Designing a nanobody against the molybdopterin biosynthesis protein MoaD

The nanobody covered a stretch of strands and adjoining loops on MoaD from the Azotobacter group, a surface that mixes hydrophobic side chains with positive and negative charges.

Target sequence: MPTLFVPAPFRKSVEDLSRLEVGAGSVSALLREVDTRYPGFNAQLHGPDGSVKKYIRIFVNGKDIKALDGMETALDTRDEVFIVSAMAGG

Starting nanobody: EVQLLESGGGLVQPGGSLRLSCAASGRTISSYRMAWFRQAPGKERELVSEIRSDGSTDYADSVKGRFTISRDNSKNTLYLQMNSLKPEDTAVYYCNALEVRPSSITQYWGQGTLVTVSS

Predicted structure:
Amino acid sequence: MPTLFVPAPFRKSVEDLSRLEVGAGSVSALLREVDTRYPGFNAQLHGPDGSVKKYIRIFVNGKDIKALDGMETALDTRDEVFIVSAMAGG
Amino acid sequence: EVQLLESGGGLVQPGGSLRLSCAASGRTISSYRMAWFRQAPGKERELVSEIRSDGSTDYADSVKGRFTISRDNSKNTLYLQMNSLKPEDTAVYYCNALEVRPSSITQYWGQGTLVTVSS
């Protein structure tokens, strides 16, 4: 299963876990599955207009999804998905 | 460790220009993803522009055509050229670097430089 790496500001919404294994075929599907398990998770990623907040960046295997297929970026079982937030220092 | 130091902020009239610099020390940043963020009073910090190690760039819609991000690897320095400045551009501007490793992403920040656009 793909692994989601959760930045510190979001960990309280996922039982303080820093990583989750999530069965999903795309980034968008992964985020929906996490929100299903932990209601309110996706609300932290989106602004009032429903788009991803401007200080949130998402990487798959070290590549920004903007350079891939965005939210429809395909995931394999060993893929590593990182959410990076400007609200966390260091 | 990487240390980032911004400079070039100041007070400027609408329509004016400024060039921000972010000097990096400690490590060479040529392979890092570099970015400018800004935060206006009472607002969330937002991405302004970024430049990848391959030289490709992105801009927030609000600054496209007015701002230009660039990098000089020989000086280990990131730049933001800001033209046609508007009062809405008033913010503290932060330099950001991401070091991407196989199993981790490390984020570095500067202390910020204030840009005020006012008559």

Numbering runs sequentially along each chain and follows no antibody scheme. All structures and effects here were computed, and real binding may differ.

At the start, the binder's CDR3 lay across target Phe59, Phe82 and Val84, while its framework met Tyr55, Arg57 and Ala86. Substitutions always refer to the binder. Each trial was compared with the reference, the leading design at that point, which changed only when a variant improved on it.

The first trial combined N96K and S103T in CDR3. Asn96 hydrogen-bonded to target Arg57, and Ser103 grazed target Glu80 and Phe82. The pair was predicted to weaken binding greatly, and no reliable complex emerged. Lysine may have been repelled by Arg57, although the two substitutions were not separated.

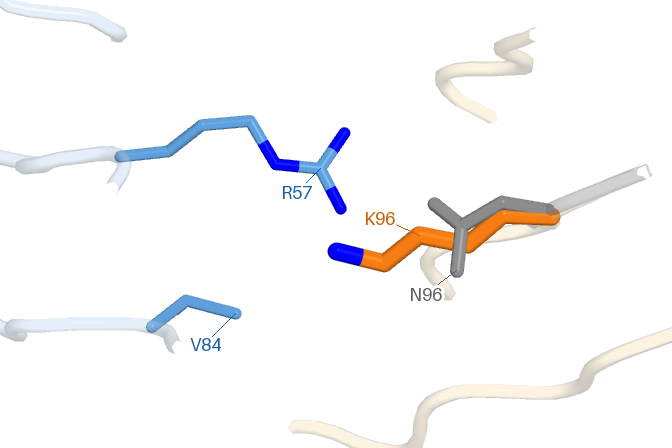
N96K overlaid on the reference pose near target Arg57 and Val84, with the old side chain gray, the new one orange and target residues blue. Throughout, dashed lines are the polar contacts of just the one model drawn; some don't hold up in repeat predictions, and the text doesn't count them.

Trial 2 changed the same Arg57 partner alone, through N96P. The predicted effect was strongly negative, again without a trustworthy binding arrangement. Proline cannot make the side-chain hydrogen bond and may also have distorted the base of CDR3.

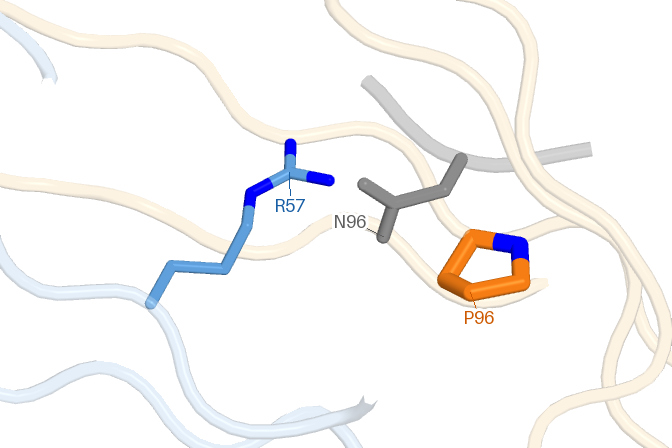
N96P beside target Arg57.

Trial 3 paired S103G with I105F. Ser103 sat at the edge of the interface, while Ile105 rested against target Phe59, Phe82 and Val84. Together they were predicted to strengthen binding, and both entered the reference. The Gly103 backbone hydrogen-bonded to target Glu80, and Phe105 lay against Phe82. Glycine's flexibility may have helped the loop settle, but either substitution could have supplied the gain.

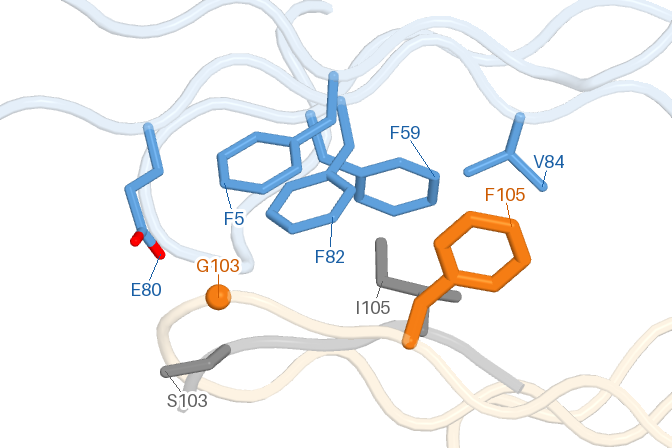
I105F and S103G among target Phe5, Phe59, Glu80, Phe82 and Val84.

In trial 4, G103N replaced the glycine bonded to target Glu80, and S104M replaced a serine that brushed target Phe82. Binding was predicted to weaken sharply. With no dependable complex to inspect, crowding of the loop tip was only a possible explanation.

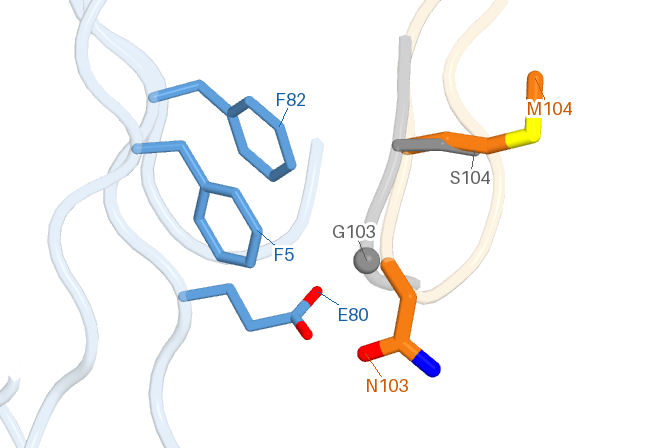
G103N and S104M overlaid on the reference pose near target Phe5, Glu80 and Phe82.

Trial 5 tested R33M and P102Y. Arg33, in CDR1, touched target Phe59 and formed a salt bridge with target Asp64, while Pro102 scarcely reached target Glu80. The predicted effect was neutral, so neither was kept. Met33 contacted both Phe59 and Asp64, and Tyr102 stayed peripheral, suggesting that the salt bridge was dispensable.

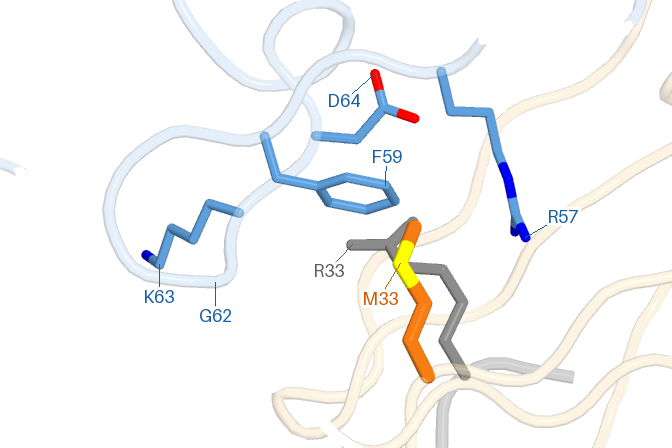
R33M near target Arg57, Phe59 and Asp64.

Trial 6 joined P102Y, at that same peripheral proline, with E50P in CDR2. Glu50 formed a salt bridge with target Arg57, though it also lay near the like-charged target Asp64. The predicted effect was strongly negative, and the nanobody could not be placed with confidence. Since Tyr102 had been tolerated in the previous pair, suspicion fell on E50P, which removed the bridge and put proline into a strand.

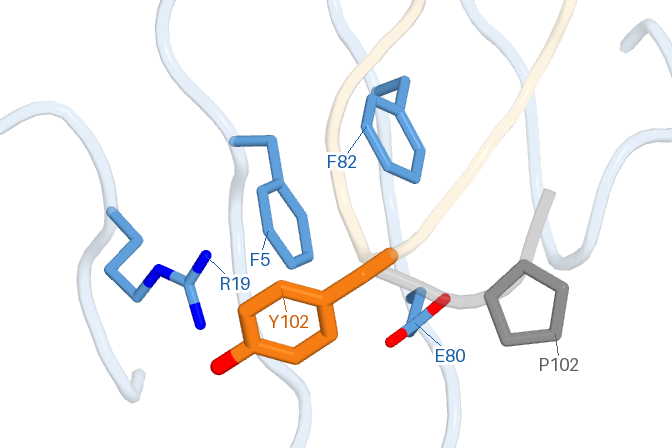
P102Y overlaid on the reference pose near target Phe5, Glu80 and Phe82.

Trial 7 introduced R52D at a CDR2 arginine with no consistent target partner. This was predicted to strengthen binding greatly and was carried forward. Asp52 had no lasting partner either, but binder Glu50 gained a salt bridge to target Lys66, and binder Gln107 a hydrogen bond to the target Ser85 backbone. The charge reversal probably suited the nearby target Lys63 and Lys66.

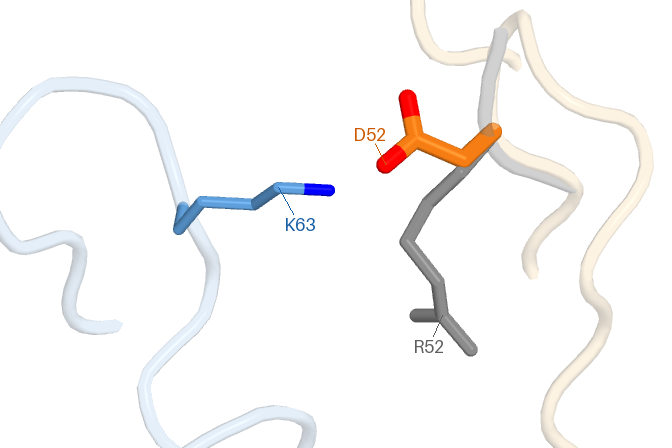
R52D near target Lys63.

Trial 8 combined R33I and F105M. Arg33 touched target Phe59 and bridged to Asp64, but now also sat close to the positive target Arg57. Phe105 contacted target Phe82 and Val84. The predicted effect was strongly positive, and both joined the reference. Ile33 and Met105 each met Phe59, and Met105 also touched Phe82. Binder Asp52 and Asp54 formed salt bridges with target Lys63, while those to Lys66 disappeared. Relieved repulsion and a more adaptable hydrophobic side chain may both have contributed.

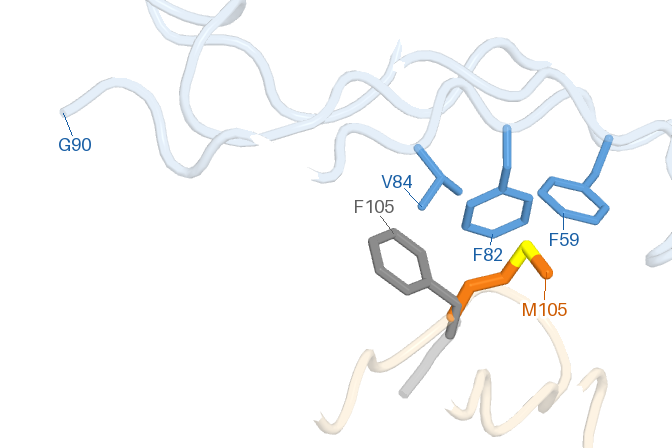
F105M among target Phe59, Phe82 and Val84.

In trial 9, M105W replaced the methionine against target Phe59 and Phe82, and Q107L replaced a glutamine that touched target Val84 and bonded to the Ser85 backbone. A large weakening of binding was predicted. Trp105 spread over target Phe5, Pro7, Phe82 and Val84 but left Phe59, while Leu107 kept only Val84. The wider contact apparently could not offset the lost hydrogen bond, the shifted packing, or both.

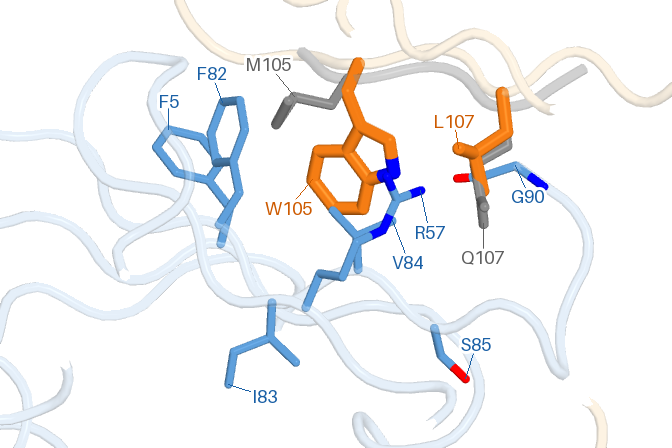
M105W and Q107L near target Phe5, Phe82, Val84 and Ser85.

Trial 10 added a methyl group through G103A, where the backbone bonded to target Glu80. Predicted binding was essentially unchanged, and glycine stayed. Ala103 preserved the bond and touched target Phe5, so there seemed to be room for a small side chain.

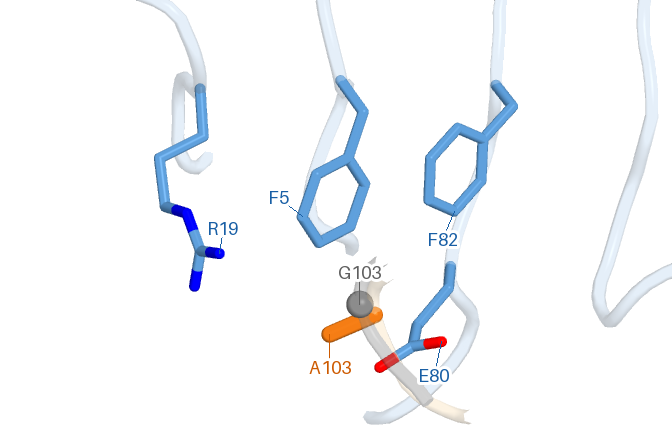
G103A near target Phe5, Glu80 and Phe82.

Trial 11 made A35R at a CDR1 alanine in marginal contact with target Arg57. It was predicted to weaken binding severely and gave no credible complex. A long, positive side chain probably crowded and repelled the target arginine.

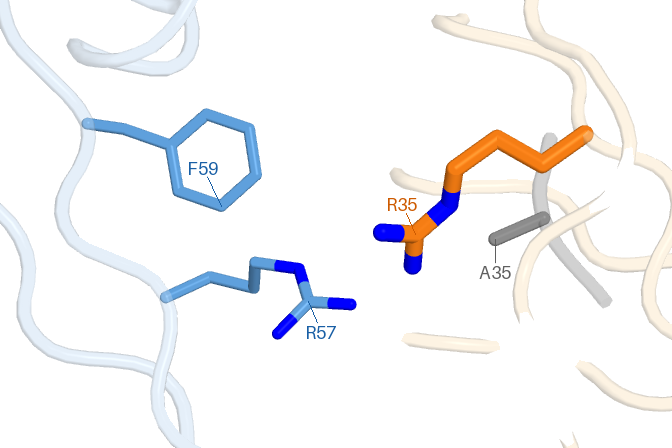
A35R near target Arg57 and Phe59.

Trial 12 returned to Asn96 and its hydrogen bond to target Arg57 with N96F. The predicted effect was strongly negative. Phe96 only skimmed target Val84, binder Phe37 lost contact with Arg57, and binder Leu47 lost its backbone hydrogen bond to target Lys54. The ring may have pushed the framework out of position.

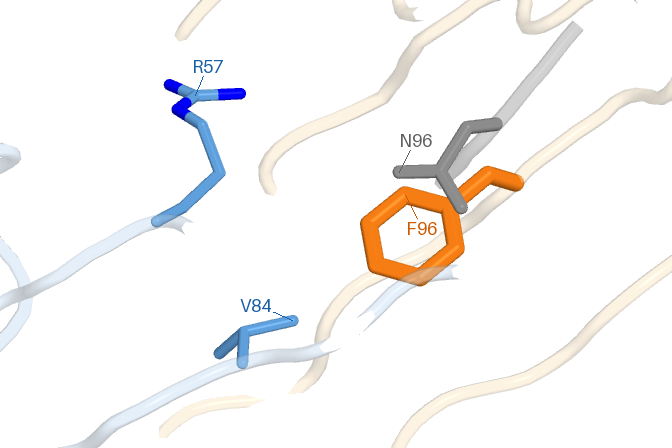
N96F near target Arg57 and Val84.

Trial 13 put a smaller polar residue in place of that asparagine, N96S. This was predicted to weaken binding, though less than phenylalanine had. Ser96 hardly reached target Arg57, and a new bond from binder Gln107 to the arginine did not compensate. Serine was probably too short to stand in for asparagine.

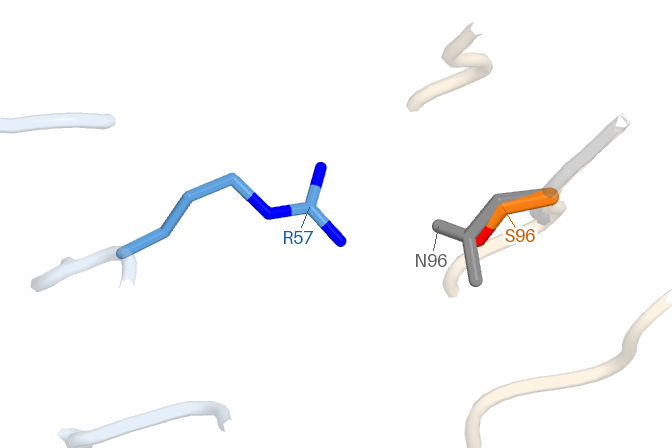
N96S beside target Arg57.

Trial 14 paired A35S, at the alanine bordering target Arg57, with D54S, at a binder aspartate bridged to target Lys63. The predicted effect was negative. Ser35 gained a hydrogen bond to Arg57, but Ser54 retained only a faint contact with Lys63. The lost salt bridge plausibly outweighed the new bond, although neither substitution was tested alone.

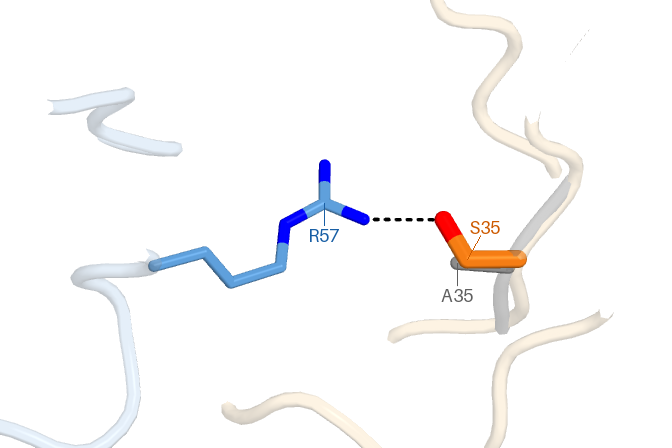
A35S beside target Arg57.

Trial 15 combined E50Y and G103N. Glu50 bridged to target Arg57 and lay against Asp64, while Gly103 bonded to target Glu80. Binding was predicted to weaken greatly, and no convincing complex formed. Both positions had been changed in earlier unfavorable pairs, so either the lost charge or a crowded loop could have been responsible.

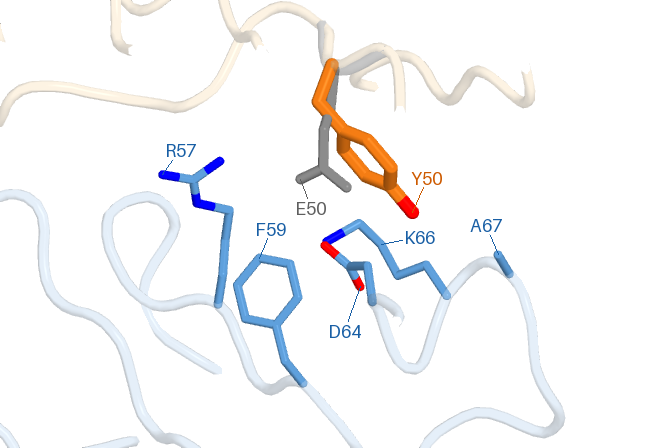
E50Y overlaid on the reference pose near target Arg57, Phe59, Asp64 and Lys66.

In trial 16, E50K and D52V replaced the acids bridged to target Arg57 and Lys63, respectively. The predicted effect was strongly negative. Lys50 formed a salt bridge with target Asp64, but Val52 found no stable partner, and binder Asp54 also lost Lys63. Pairing with Asp64 seemed a poor exchange for matching the positive residues around it.

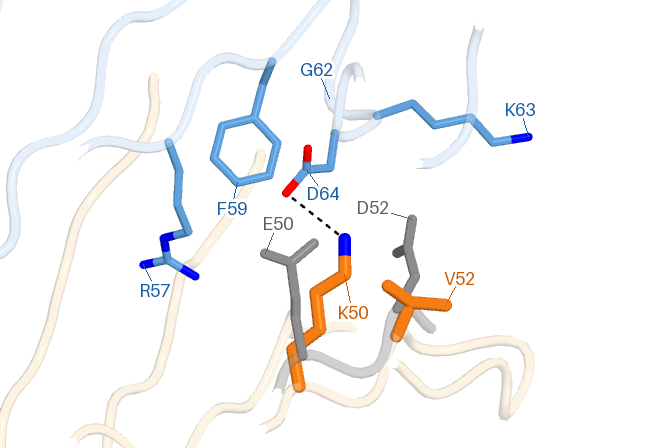
E50K and D52V near target Arg57, Lys63 and Asp64.

Trial 17 tested S104M alone, at the serine that brushed target Phe82. The predicted effect was neutral, and serine was retained. Met104 was just as peripheral, which suggested that G103N had caused the loss in trial 4, although the reference had changed since then.

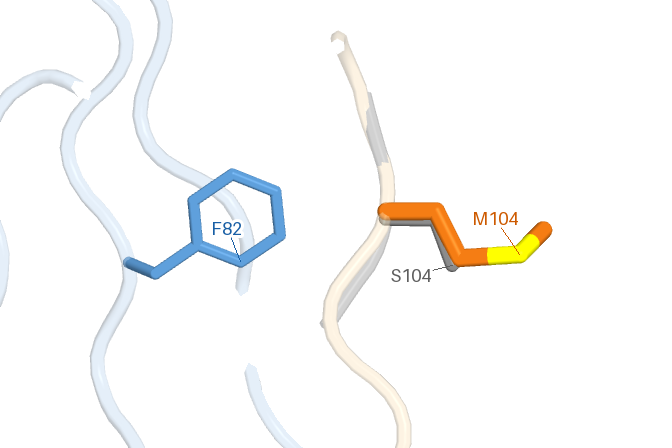
S104M near target Phe82.

The best design overall came from trial 8. It differed from the start by R33I, R52D, S103G and I105M, had a confidently modelled interface, and was predicted to bind far more strongly.

Final nanobody: EVQLLESGGGLVQPGGSLRLSCAASGRTISSYIMAWFRQAPGKERELVSEIDSDGSTDYADSVKGRFTISRDNSKNTLYLQMNSLKPEDTAVYYCNALEVRPGSMTQYWGQGTLVTVSS

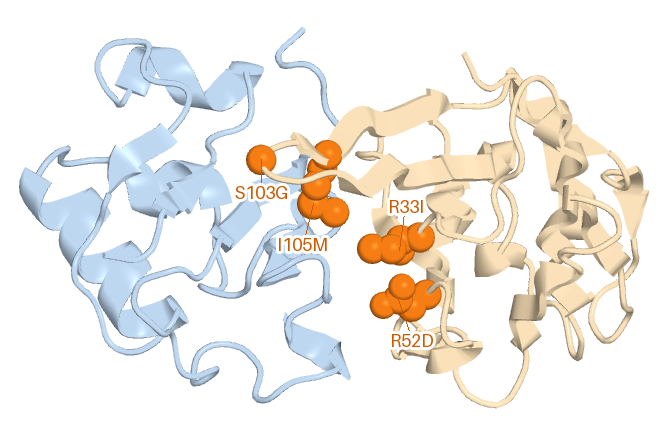
The whole final complex, with the target pale blue, the binder pale orange and side chains that differ from the start as orange spheres.

The predictions favored a binder built around target Arg57, with Glu50 supplying a salt bridge, Asn96 a hydrogen bond, and a small residue at position 35 leaving room. They also favored acids at binder positions 52 and 54, facing target Lys63. Target Phe59 and Phe82 were best served by medium-sized hydrophobic side chains, here Ile33, Leu98 and Met105. Glycine or alanine suited position 103, whose backbone bonded to target Glu80, and Gln107 supplied a bond to the target Ser85 backbone. Framework residues Phe37, Glu44, Glu46, Leu47 and Trp109 completed the interface without being varied, while positions 102 and 104 appeared tolerant.

The predictions argued against positive charge near target Arg57 or Lys63, replacing Asn96 or Glu50, asparagine at position 103, and trading established polar bonds for extra hydrophobic bulk.